The target is a C-type lectin domain-containing protein from Mugilogobius chulae, possibly a single domain of it.

Target sequence: MLVQSCSEAFPFLCYKHNLVLVQKKLSWEQALEACGNISPKHRLLSLEPSDLNNVLNHVQQASTSKVWVGLRFLGGSWFWSDGGAVSLSLPECPQSGLHCGALVVDRSSGSDLIEPSDCSQSLSVLCYGEP

Starting minibinder: SPMPGALAIAIKNSKLLGKDKLLNFVEEQDGLYRAGASPKKIKTIKIDIKIIARFFIRQFPDDPDSKKLKELIKKIN

All structures and outcomes here come from computer prediction, and none from an experiment.

Step 1. What does F25R/T44V, in the binder's second and third helices, do to the starting design?

Prediction: Computed binding goes down. F25 lies against target L74 and G75; arginine hydrogen-bonds to the G75 backbone but leaves L74. Valine still touches target E29 but lacks the hydroxyl for threonine's hydrogen bond. The binder shifts, and its I52 loses target F79. Either mutation could be responsible.

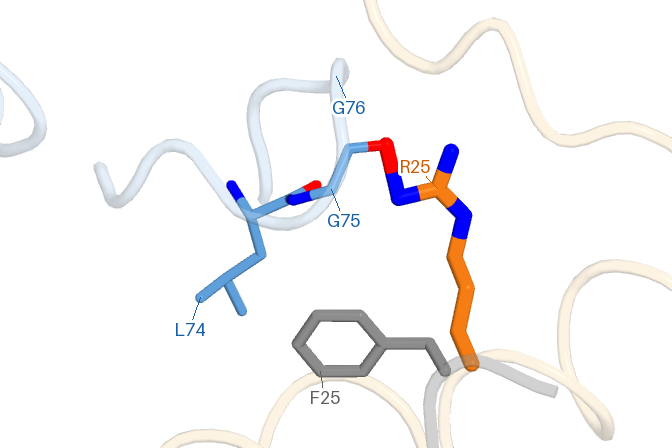
F25R near target L74, G75 and G76, with the old side chain gray, the new one orange and target residues blue. Only one of the repeated predictions is pictured each time, with dashes for its possible hydrogen bonds; the text counts only contacts that most of the models share.

Step 2. How does F55W, in the third helix, compare with the start?

Prediction: It underperforms in silico. Phenylalanine packs against target F79, G83 and A85, while tryptophan misses A85. The larger ring may fit poorly here: the binder moves, and its R54 loses a hydrogen bond to the target's S81 backbone.

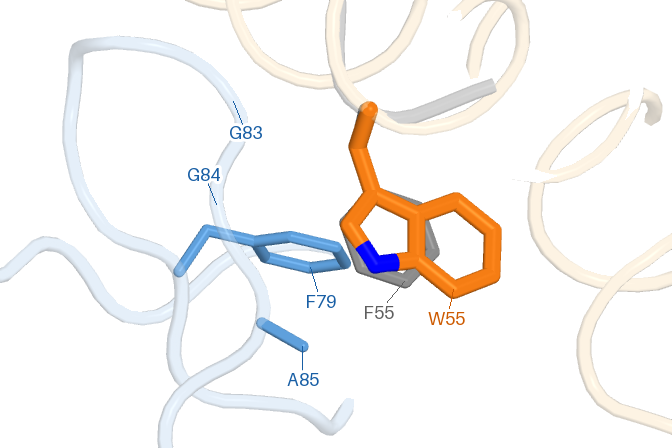
F55W beside target F79, G83, G84 and A85.

Step 3. What happens with I47R, also in the third helix?

Prediction: Predicted affinity is far lower. Isoleucine rests on target W28, E29 and L32, and with arginine the complex cannot be modelled reliably. A long, charged side chain probably suits this largely nonpolar patch badly, despite the nearby glutamate.

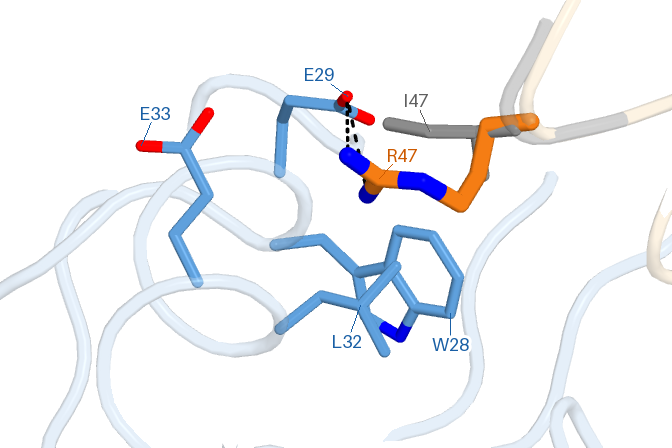
I47R with target W28, E29, L32 and E33.

Step 4. Does reversing a charge in the second helix, with K21E, matter?

Prediction: Computed binding is essentially unchanged. The binder shifts, but neither side chain contacts the target consistently, which may explain the indifference. The start remains the working design.

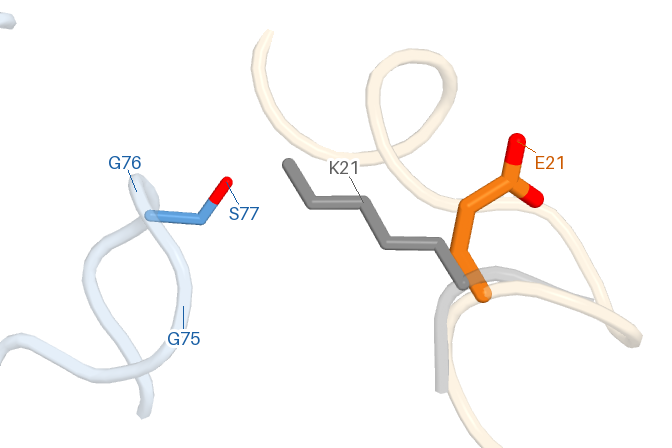
K21E with target G75, G76 and S77.

Step 5. What about K21R/R54Q, spanning the second and third helices?

Prediction: The pair performs about as well as the working design in silico and is not kept. Position 21 still has no stable partner. In a shifted pose, Q54 retains arginine's packing on target D82 but not its hydrogen bond to the S81 backbone, suggesting that this bond is dispensable.

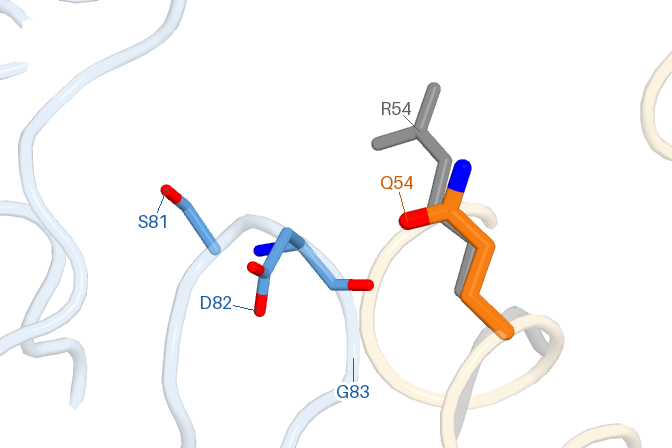
R54Q beside target S81, D82 and G83.

Step 6. How does T44H fare in the third helix?

Prediction: Predicted affinity is lower. Like threonine, histidine packs against target E29 and hydrogen-bonds to it, so the contacts leave the drop unexplained.

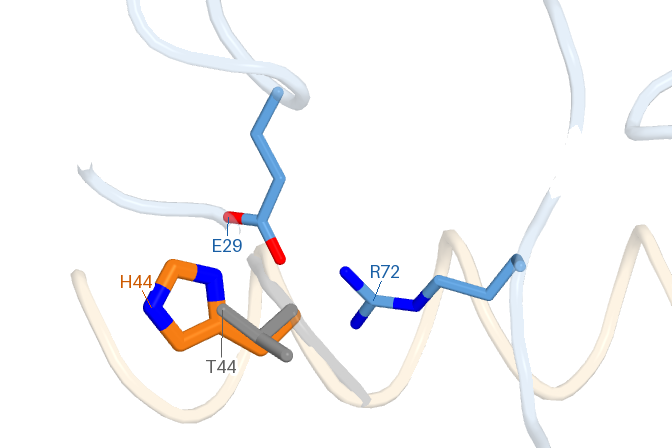
T44H with target E29 and R72.

Step 7. What does the neighbouring mutation K43R do?

Prediction: Computed binding stays about level, and lysine is retained. K43 forms a salt bridge with target E33, whereas arginine finds no lasting contact as the binder shifts. That bridge apparently contributes little.

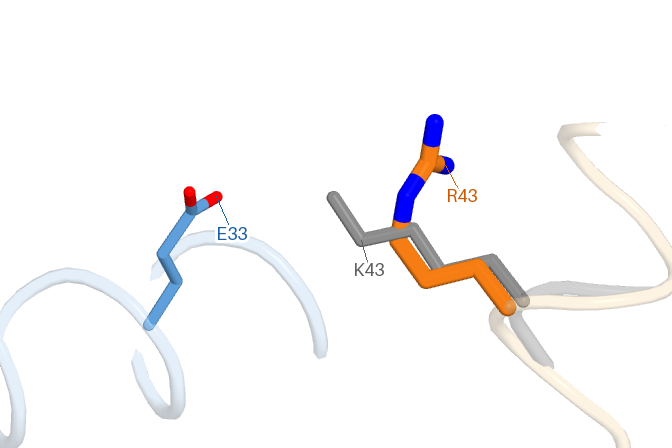
K43R with target E33.

Step 8. What follows from I47L/I51F, one turn apart in the third helix?

Prediction: This variant underperforms badly in silico, with no trustworthy placement on the target. In the working design, I47 meets target W28, E29 and L32, and I51 meets target R72, L74, F79 and S81. Both replacements are hydrophobic, so shape is the likely problem, though neither can be blamed individually.

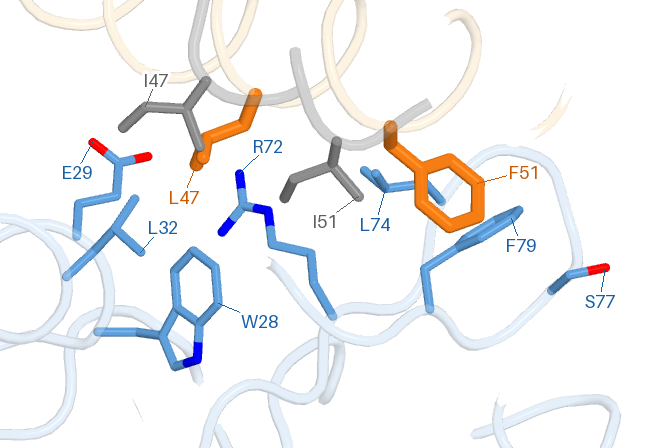
I47L/I51F laid onto the earlier design's pose, with target W28, E29, L32, R72, L74, S77 and F79.

Step 9. How does I52F, further along that helix, compare?

Prediction: Computed binding goes down. Phenylalanine touches target L74 and F79 just as isoleucine does, but the binder moves and its F25 loses L74. The ring may crowd a surface that several binder side chains share.

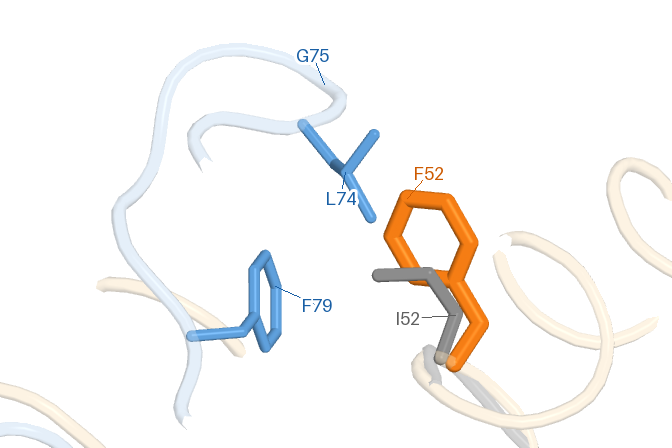
I52F beside target L74, G75 and F79.

Step 10. What is the effect of K21Y/R58I, in the second and third helices?

Prediction: Predicted affinity falls sharply. R58 forms a salt bridge and a backbone hydrogen bond with target D82 and packs on G83 and G84; isoleucine keeps only G83. The pose changes, and binder F55 loses target A85. Since position 21 again makes no consistent contact, losing arginine is the likelier cause, although it is not tested alone.

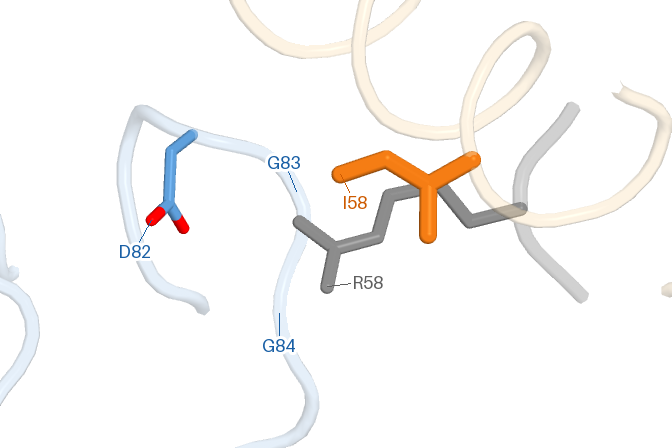
R58I with target D82, G83 and G84.

Step 11. Where does I52M/R58E, within the third helix, leave the design?

Prediction: Computed binding is much weaker. Methionine preserves the packing on target L74 and F79, but in the shifted complex E58 only grazes target G83. An acid cannot replace arginine's salt bridge to target D82 and may repel it. This fits step 10, though methionine could also contribute.

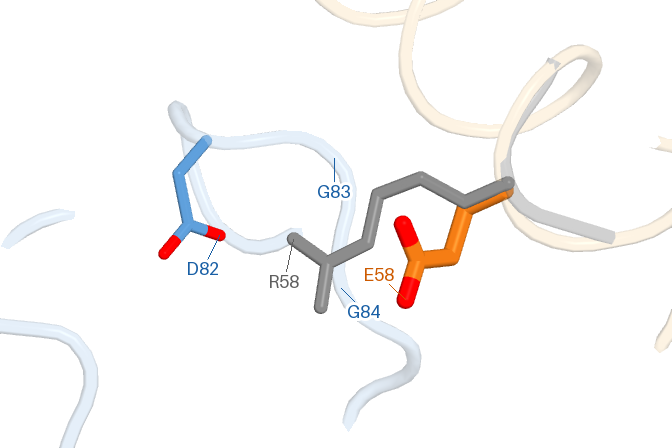
R58E with target D82, G83 and G84.

Step 12. How does G31A/Q59Y, in the second and third helices, perform?

Prediction: It outperforms the start in silico and becomes the working design. Q59 hardly reaches target A85, whereas tyrosine packs on G84 and A85 and hydrogen-bonds to the A85 backbone. As the binder shifts, its A10 meets target A85 and its S14 hydrogen-bonds to target S77, while R58 leaves G83.

A flat ring plausibly suits this loop of small residues. Position 31 has no stable target contact either way, but alanine may steady the helix, so the credit belongs to the pair.

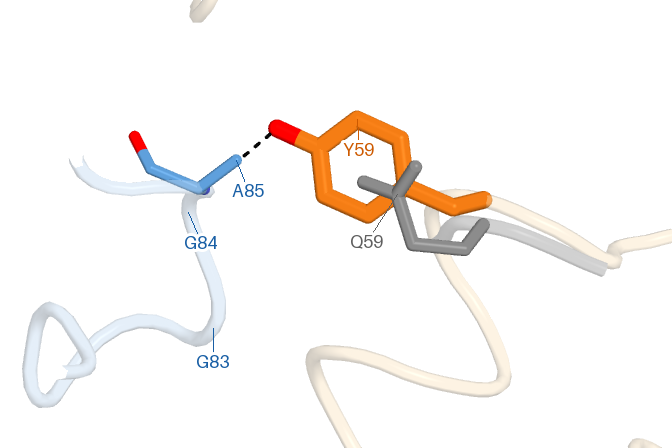
Q59Y beside target G83, G84 and A85.

Step 13. What does T44Y do to the new working design?

Prediction: Predicted affinity is about the same, so threonine stays. Tyrosine extends the packing from target E29 to W28 and R72 and hydrogen-bonds to the E29 backbone. Meanwhile, binder L22 loses target F79 and binder K43 loses its salt bridge to target E33. Gains and losses may cancel.

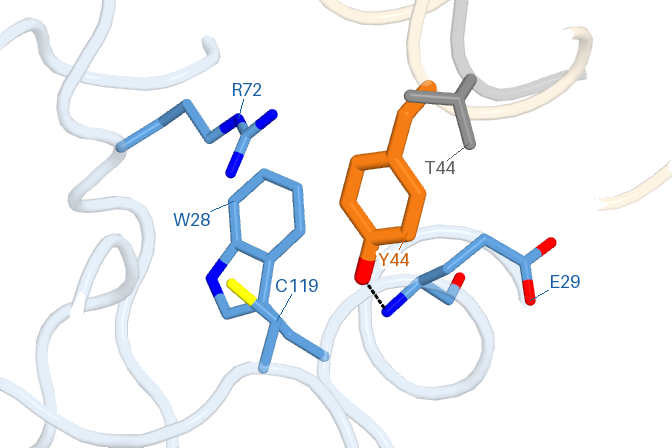
T44Y with target W28, E29, R72 and C119.

Step 14. What happens with A6G/F55W, in the first and third helices?

Prediction: Computed binding goes down. A6 brushes target A85 and S87, and glycine brushes only A85. Tryptophan again misses A85, and binder A10 and S14 lose their contacts with target A85 and S77. The result echoes step 2, although glycine could also loosen the first helix.

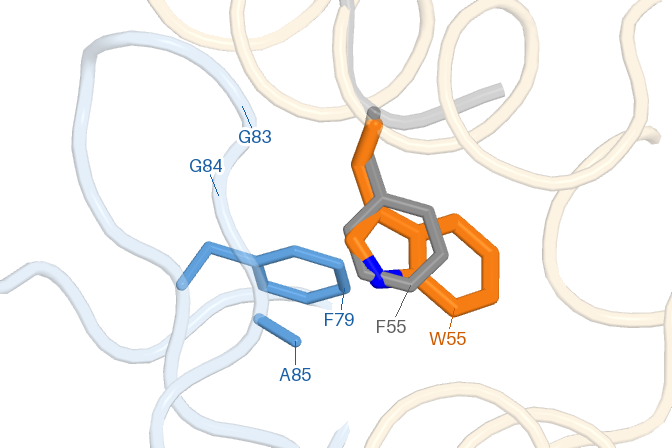
F55W beside target F79, G83, G84 and A85.

Step 15. How does L72D, in the binder's fourth helix, fare?

Prediction: Predicted affinity is higher, and the mutation joins G31A/Q59Y in the working design. Neither leucine nor aspartate has a steady contact with the target. Elsewhere, binder L22 gains a backbone-to-backbone hydrogen bond with target G75, while binder A10, S14 and I47 lose target A85, S77 and W28, respectively. The effect seems indirect, and these contacts do not clearly account for it.

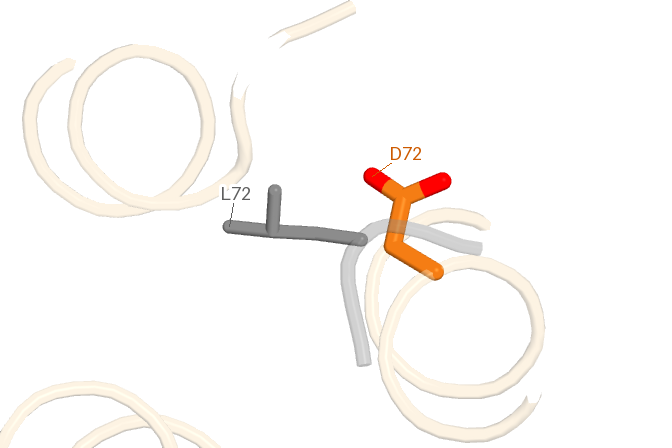
L72D, with no target residue close enough to be drawn.

Step 16. What does I47M, in the third helix, do to this working design?

Prediction: It underperforms in silico. Methionine adds target W28 and R72 to isoleucine's contacts with E29 and L32, but binder Y59 loses its packing on target G84 and A85 and its backbone hydrogen bond. A longer side chain at one end of the helix may cost more at the other end than it gains locally.

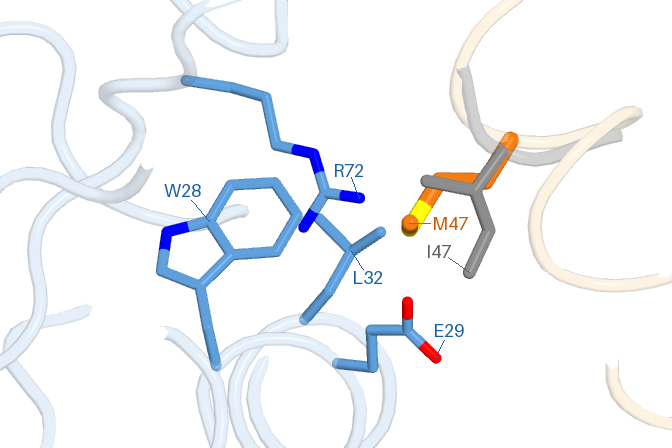
I47M with target W28, E29, L32 and R72.

The best design overall carries G31A/Q59Y/L72D. Its interface is confidently modelled, and it far outperforms the start in silico.

Final sequence: SPMPGALAIAIKNSKLLGKDKLLNFVEEQDALYRAGASPKKIKTIKIDIKIIARFFIRYFPDDPDSKKLKEDIKKIN

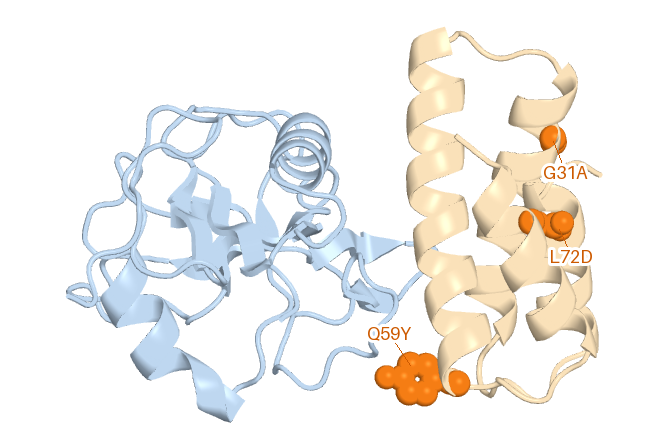
The whole final complex, with the target pale blue, the binder pale orange and side chains that differ from the start as orange spheres.

For this target, the predictions favor a well-fitted hydrophobic face: isoleucine at binder position 47 against target E29 and L32, isoleucines at 51 and 52 by target L74, and phenylalanine at 55 against target F79, G83 and A85. Binder L22 and F25 complete the cover of target L74, G75 and F79. Binder D48 pairs with target R72, though it is never varied.

Along the target's D82 to A85 loop, the predictions favor arginine at binder position 58 for the salt bridge and tyrosine at 59 for packing and backbone hydrogen bonding, both inferred from paired mutations. Away from the interface, they favor aspartate at binder position 72, and A31 accompanies Y59. Binder positions 21, 43 and 54 appear tolerant, and 44 accepts threonine or tyrosine but does less well with histidine.

The changes to avoid are arginine or methionine at 47, the I47L/I51F pair, larger rings at 52 and 55, the F25R/T44V pair and, probably, loss of the positive charge at 58. Extra local contacts do not reliably raise predicted affinity when they come at the expense of contacts elsewhere.